# Fitting a nanobody to signal peptidase I

This site on signal peptidase I from Bacillales poses a mixed chemical problem. Nonpolar side chains from a helix and neighbouring strands lie beside polar backbone groups, so a binder must cover a greasy surface while replacing the hydrogen bonds of the water it displaces. All structures and binding outcomes described here are computed, not measured.

Target sequence: MLIDIHTFTLLKKAINRDGWLELPASGNSMFPYIQKGNLCRFVPCKPSSLKKGDVILYYSQTGQLIAHRFVGLKTEKNQSLFLLKGDTNLGFDQPIEEHWILGKLETVQKKQFTITADQFIVRIWGKLILSFPILSGILRNYLNRKLKLHFN

Starting nanobody: QVQLVESGGGVVQPGRSLRLSCAASGFRAGSLEMGWYRQAPGKQRELVASIDTLESTTNYADSVKGRFTISRDNSKNTMYLQMNSLKPEDTAVYYCAKGLLEIDGPPKYYWGQGTQVTVSS

Computed backbone of the complex, before any changes:
């Protein structure tokens, strides 16, 4: 059920052709900003224009579409890689090449309202969650308790 | 809430035609693939035809190539399967399916309840 390279190529064409791509969220790695079932709108971006804290959509080495927070660039063997992190993850994602980036998060549609990524409160959250790793740990512990009810 | 409703099935004689329809509702995001599957009694569900919604690329099972045609009408949010030159071995319950891509997880597939196609003399 993983996304193949052909599907990735079609998605990249579609977002560049249409100017946007909307996808529902399946996981909670960006909780509480993005929750399961929220509809996320992505727009094309120039990778050189990304700022720390932006949420980017990319194709992972495991064949999944992931929307995680941009941390910065990492240089390996004369190649710039993009370092990314889920808000509830304790560690960074495997760094990725620019080619695998599909776009940047613009909005998150909740059940009754829509959050715009450039809102002041949202940008503050992005700074806090990257500046204080303990916050990610707190969120992960909360989610683990909620997901593993009564079995531990 | 995503729903897929098939229609157009029935009982026909060999050599005749049927056109199946799949009406989709409740979609808030575009799908990248839609398709028709079938399951005969006692057999595994198999792909019959699929269409990529972005470039309209079609794929067919070998057993139906040249006889079946998949198409879509985006204005009606409906997918079709034109089945010509029907054979008894085409007898099955036909399901439409739609793949919906999601972030931070695998894609999800949605299925209709199915429509019966019976080809007999």
């Amino acid at each position: 059920m993983l996304i193949d390279i052909h599907t990735f190529t079609l998605l990249k064409k579609a977002i560049n052709r249409d100017g946007w791509l909307e996808l529902p969220a399946s996981g909670n790695s960006m909780f509480p900003y993005i929750q399961k079932g929220n509809l996320c709108r992505f727009v094309p971006c120039k990778p050189s224009s990304l700022k720390k804290g932006d949420v980017i959509l990319y194709y992972s080495q495991t064949g999944q579409l992931i929307a995680h927070r941009f941390v910065g660039l990492k240089t390996e063997k004369n190649q710039s890689l993009f370092l990314l992190k889920g808000d509830t993850n304790l560690g960074f994602d495997q760094p990725i090449e620019e080619h695998w980036i599909l776009g940047k998060l613009e909005t998150v549609q909740k059940k009754q309202f829509t959050i715009t990524a450039d809102q002041f409160i949202v940008r503050i959250w992005g700074k806090l969650i990257l500046s204080f790793p303990i916050l990610s740990g707190i969120l992960r512990n909360y989610l683990n308790r909620k997901l593993k009810l009564h079995f531990n | 809430q995503v729903q897929l409703v098939e229609s157009g099935g029935g009982v026909v004689q060999p050599g005749r035609s049927l056109r199946l329809s799949c009406a989709a509702s409740g979609f808030r995001a575009g799908s990248l693939e839609m398709g028709w599957y079938r399951q005969a009694p006692g057999k595994q569900r198999e792909l019959v035809a699929s269409i990529d919604t972005l470039e309209s690329t079609t794929n067919y099972a070998d057993s139906v190539k040249g006889r079946f045609t998949i198409s879509r009408d985006n204005s009606k949010n409906t997918m079709y399967l034109q089945m010509n030159s029907l054979k008894p071995e085409d007898t099955a319950v036909y399901y439409c399916a739609k793949g919906l891509l999601e972030i931070d997880g695998p894609p999800k597939y949605y299925w209709g309840q199915g429509t019966q196609v019976t080809v007999s003399s």

Numbering is sequential along each chain and follows no antibody scheme. Initially, the binder's CDR3 sets I103 among target L23, A25, C40, F42 and A67, and pairs its backbone with target P24, S26 and L65. CDR2 rests on target L10, and CDR1 reaches target L39. Each mutant is made from the running best and compared with it.

## CDR3 and CDR2, from loop to helix

The E102R mutant is predicted to bind more strongly than the starting design, and becomes the running best. Glutamate lies against target P24 and S26 and hydrogen-bonds to the latter. Arginine keeps only the packing on S26, but binder I103 and G105 gain backbone hydrogen bonds to that serine, suggesting a better-seated loop.

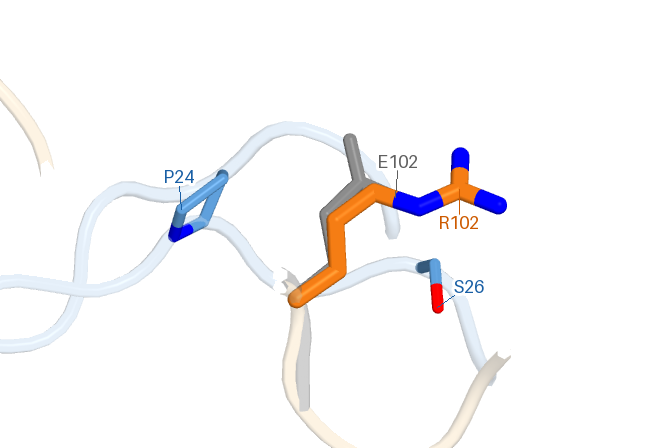
E102R beside target P24 and S26, with the old side chain gray, the new one orange and target residues blue. These views use one predicted model apiece and draw its polar contacts as dashes; a bond that most other predictions lack is treated as absent in the text.

Consider D52E. Predicted affinity is raised, and the mutation is carried forward. Either acid only grazes target L10, while binder F27 gains contact with target G37 and binder L54 leaves target A14. These shifts do not clearly explain the gain.

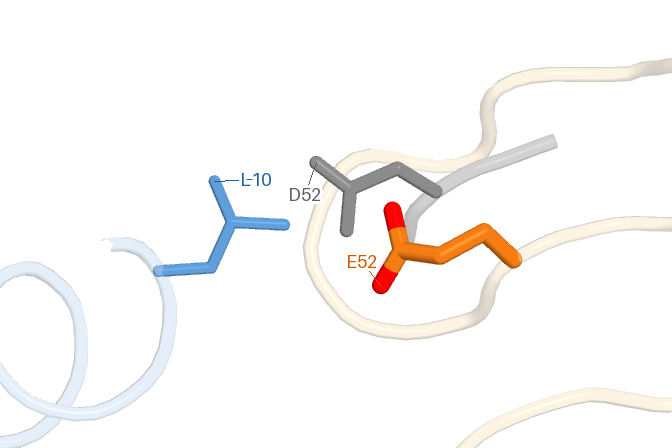
D52E beside target L10.

Against the running best, the L101I, L54R and P106N mutant loses heavily on predicted affinity. Binder residue 101 moves from target I3 and L11 to L23, and binder N106 hydrogen-bonds to target Q64. Binder R54 only brushes the helix where leucine packed against target L10 and L11. A charge on that nonpolar patch is plausibly costly, although its effect is not isolated.

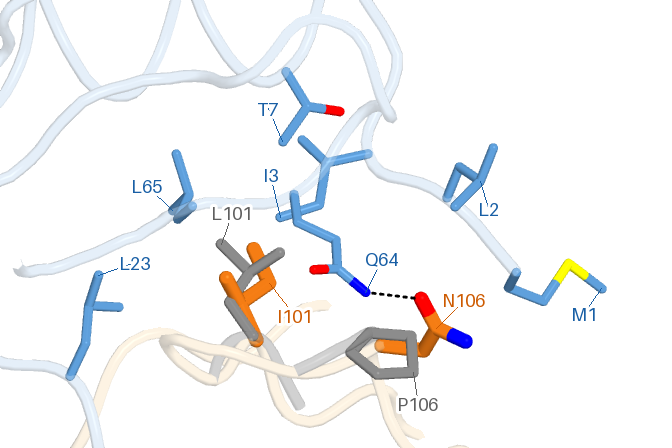
L101I and P106N among target I3, L23, Q64 and L65.

In the L101F mutant, the binder's modelled hold is weaker. The ring keeps target I3 and L11 and adds T7, yet binder D104 loses its hydrogen bond to the target A67 backbone, and CDR1 contacts rearrange. In these surroundings, the extra bulk may displace other parts of the interface.

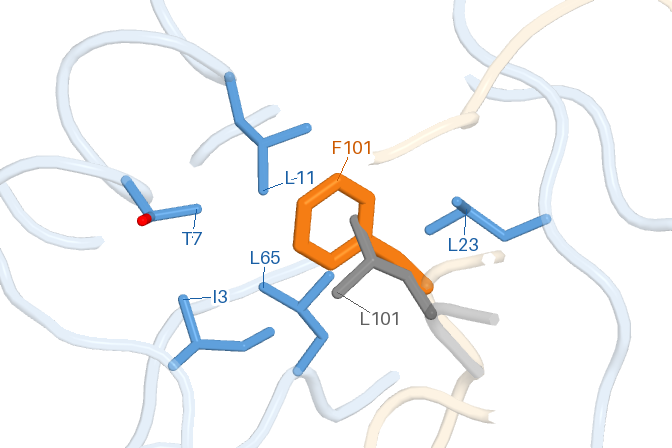
L101F among target I3, T7 and L11.

The mutant combining A29F, L100I, L101F and P106L is predicted to bind less strongly than the running best. Binder I100 retains target P24 and binder L106 reaches target L2, but binder F29 makes poorer contact with target E22 than alanine does. Binder F101 again adds target T7, and the bond to target A67 again disappears, hinting at a shared cause.

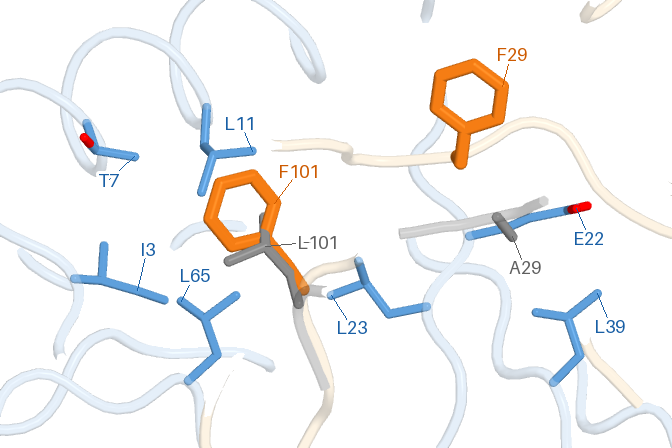
L101F and A29F with target I3, T7, L11 and E22.

## CDR1 and the flanks of CDR3

Consider R28T. Predicted affinity is essentially neither raised nor lowered, so the running best stands. Neither side chain engages the target steadily. Binder L32 and E52 settle against target T7 and L10, respectively, while binder F27 leaves target G37.

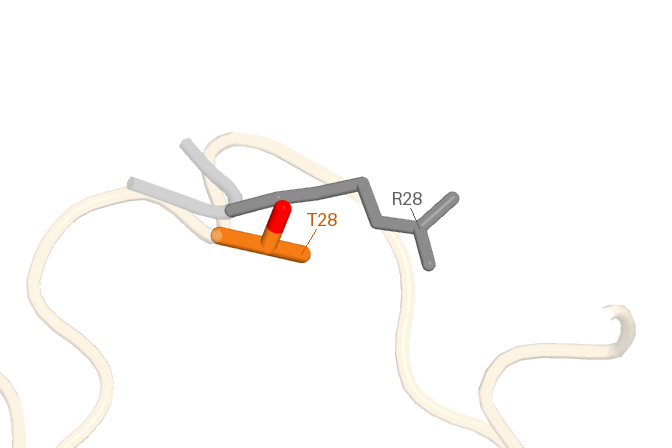
R28T, with no target residue near enough to draw.

Against the running best, the L32S, R102W and Y109N mutant loses by a wide margin on computed affinity. The original residues skim target T7, rest on target S26 and cover target M1, respectively. The mutant cannot be placed reliably on the target, so contacts cannot apportion the loss.

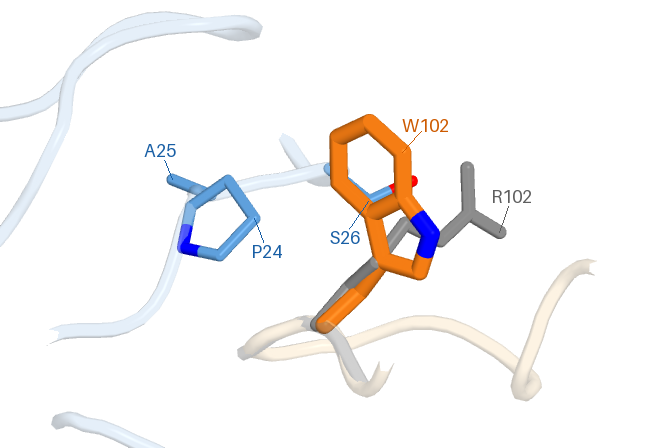
R102W with target P24, A25 and S26.

## The tip of CDR3 and its supports

In the D104G mutant, the predicted hold is about unchanged, and aspartate stays. Glycine preserves the backbone hydrogen bonds to target S26 and L65 but forfeits the bond to target A67. Binder I103 gains packing on target P24 and I66 as binder L100 leaves P24. The aspartate side chain thus appears dispensable.

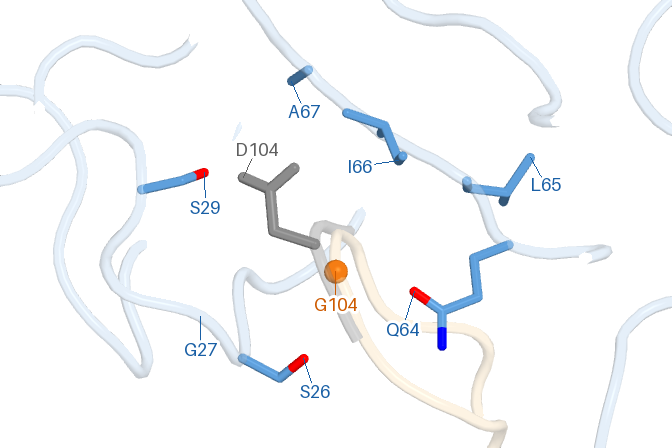
D104G among target S26, L65, I66 and A67.

The D104I mutant is predicted to bind far less strongly than the running best. Its backbone bonds survive, but the bond to target A67 goes, binder G105 loses its hydrogen bond to target S26, and binder P107 leaves target I3. Binder R28 also approaches the like-charged target R41. Since glycine manages without the A67 bond, crowding by the branched side chain is the likelier cause.

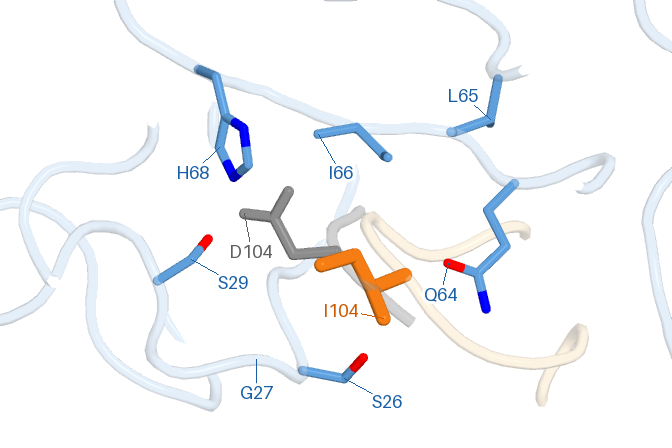
D104I among target S26, L65 and H68.

Consider D104T. Predicted affinity is lowered. The backbone pairing with target L65 persists, but the bond to target A67 is lost, and binder residues 104 and 105 both give up hydrogen bonds to target S26. Threonine, like isoleucine, branches at the β-carbon, a shape that this part of the loop seems to accommodate poorly.

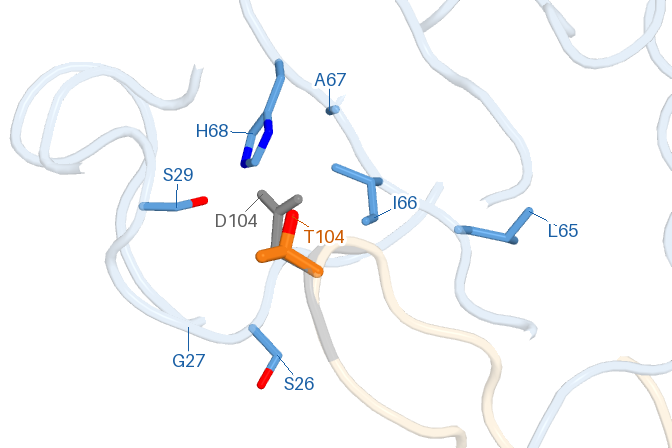
D104T among target S26, L65 and A67.

Against the running best, the L101I mutant roughly ties on predicted affinity and is not retained. The side chain keeps target L11 and trades I3 for L23 and L65, apparently an even exchange of nonpolar surface.

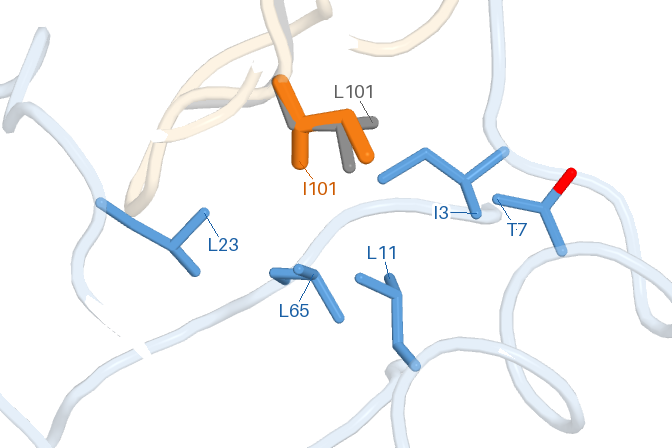
L101I among target I3, L11, L23 and L65.

In the Y109V mutant, the modelled hold is much the same, and tyrosine stays. Valine gives up the ring's contact with target M1 and finds no steady replacement, which suggests that this contact contributes little.

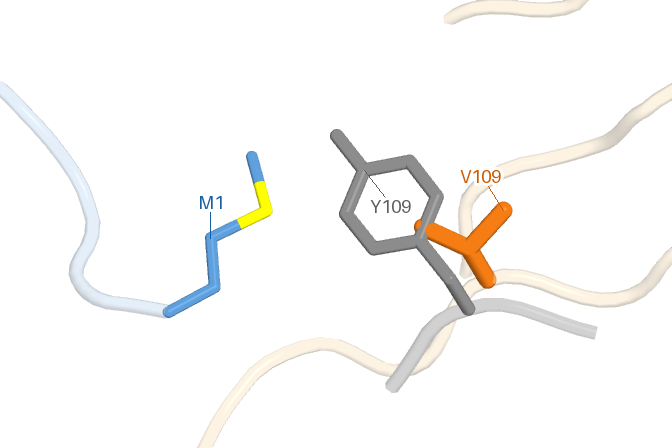
Y109V near target M1.

## The CDRs along the helix and strands

The mutant combining R28T, E52R and D104G is predicted to bind more strongly, and becomes the running best. Neither binder T28 nor R52 contacts the target steadily, but binder E55 gains a hydrogen bond to target H6. Glycine again keeps its backbone bonds while binder I103 adds target P24 and I66. Because R28T and D104G are each about neutral alone, the gain may come from E52R or from the combination.

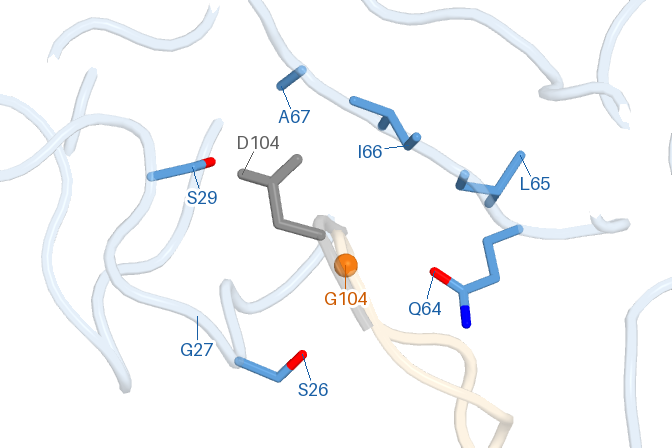
D104G with target S26, L65, I66 and A67.

Consider G30V, R52E and T58P together. Predicted affinity is lowered. Valine loses the backbone pairing that binder G30 makes with target E22, and binder A29 leaves that residue too. Binder E52 meets target L10, binder E55 swaps its bond to target H6 for a salt bridge with target K13, and binder P58 makes no lasting contact. The broken pairing is a plausible but unisolated cause.

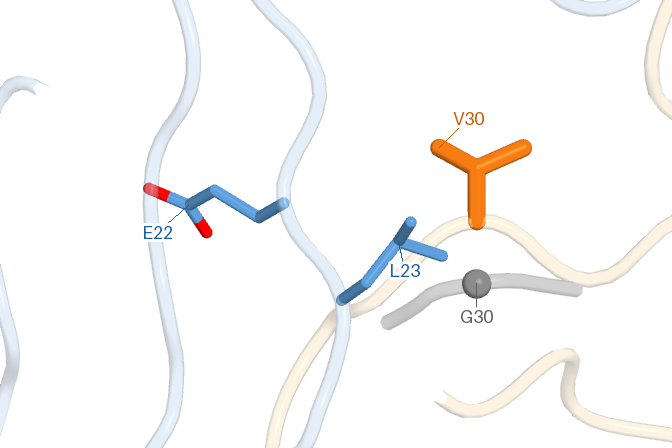
G30V beside target E22 and L23.

Against the running best, the A29F, L54Q, E55M and R102D mutant loses heavily on predicted affinity. The replaced residues contact target E22, the helix at H6, L10 and L11, and S26. No dependable binding geometry emerges for the mutant. A polar residue at binder position 54 and the return of an acid at 102 are both suspects.

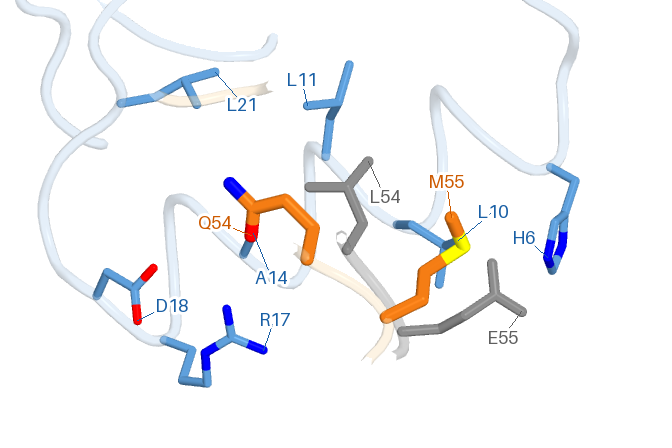
L54Q and E55M, laid onto the earlier design's pose, near target H6, L10 and L11.

In the G30I, G99L, L100I and L101F mutant, the predicted hold is stronger, and all these mutations are kept. Binder I30 preserves the backbone pairing with target E22 while packing against target L11, L21 and L23, so branching alone cannot explain the pairing lost with valine. Binder L99 and I100 reach target M1 and P24, respectively, where their predecessors have no steady contact. Binder F101 adds target T7 and L65 to I3, L11 and L23, and binder T28 hydrogen-bonds to target E22 as A29 withdraws. No single mutation can take the credit. Phenylalanine may be tolerated here because, with glycine at 104, there is no longer a bond to target A67 to lose.

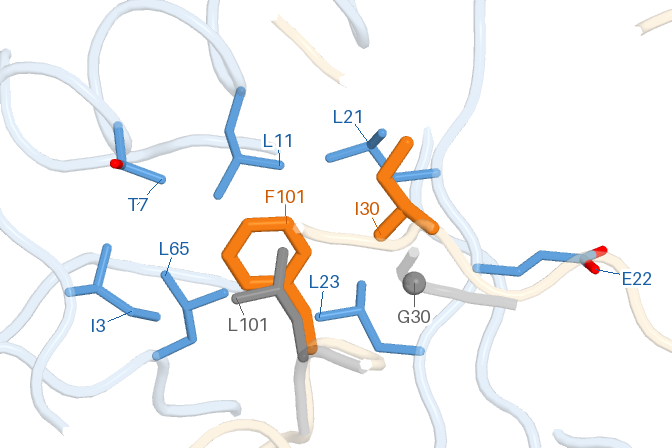
L101F and G30I among target T7, L11, L21, E22 and L23.

## The interface as a whole

This last mutant is the overall best, with far stronger predicted binding than the start. It carries R28T, G30I, D52R, G99L, L100I, L101F, E102R and D104G.

Final nanobody: QVQLVESGGGVVQPGRSLRLSCAASGFTAISLEMGWYRQAPGKQRELVASIRTLESTTNYADSVKGRFTISRDNSKNTMYLQMNSLKPEDTAVYYCAKLIFRIGGPPKYYWGQGTQVTVSS

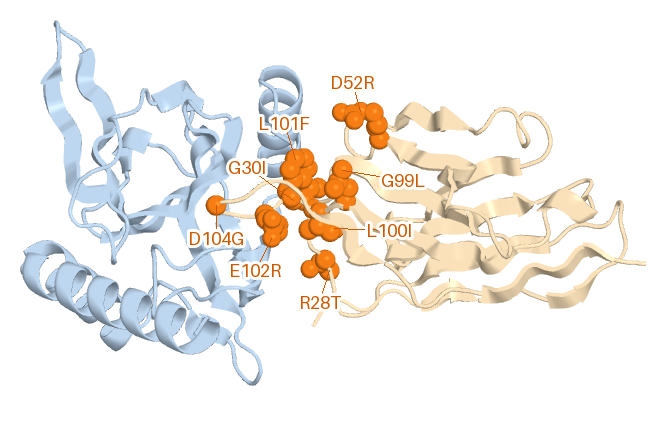
The final complex, with the target pale blue, the binder pale orange and side chains that differ from the start as orange spheres.

The predictions favor a binder that surrounds backbone hydrogen bonds with nonpolar packing. Binder I103, never varied here, occupies the hydrophobic centre, while the backbone of residues 103 to 105 bonds to target P24, S26 and L65. Binder position 104 accepts glycine or aspartate, and 102 prefers arginine to glutamate. Around this centre, the favored design places leucine at 54 against the helix, isoleucine at 30 between helix and strand, and aliphatic residues at 99 and 100. Position 101 accepts leucine or isoleucine, with phenylalanine favored only as part of the final combination.

The predictions disfavor β-branched residues at binder position 104. Less certainly, because the evidence comes from combined mutations, they also disfavor polar residues at 54, tryptophan or aspartate at 102, and changes that break the backbone pairing with target E22.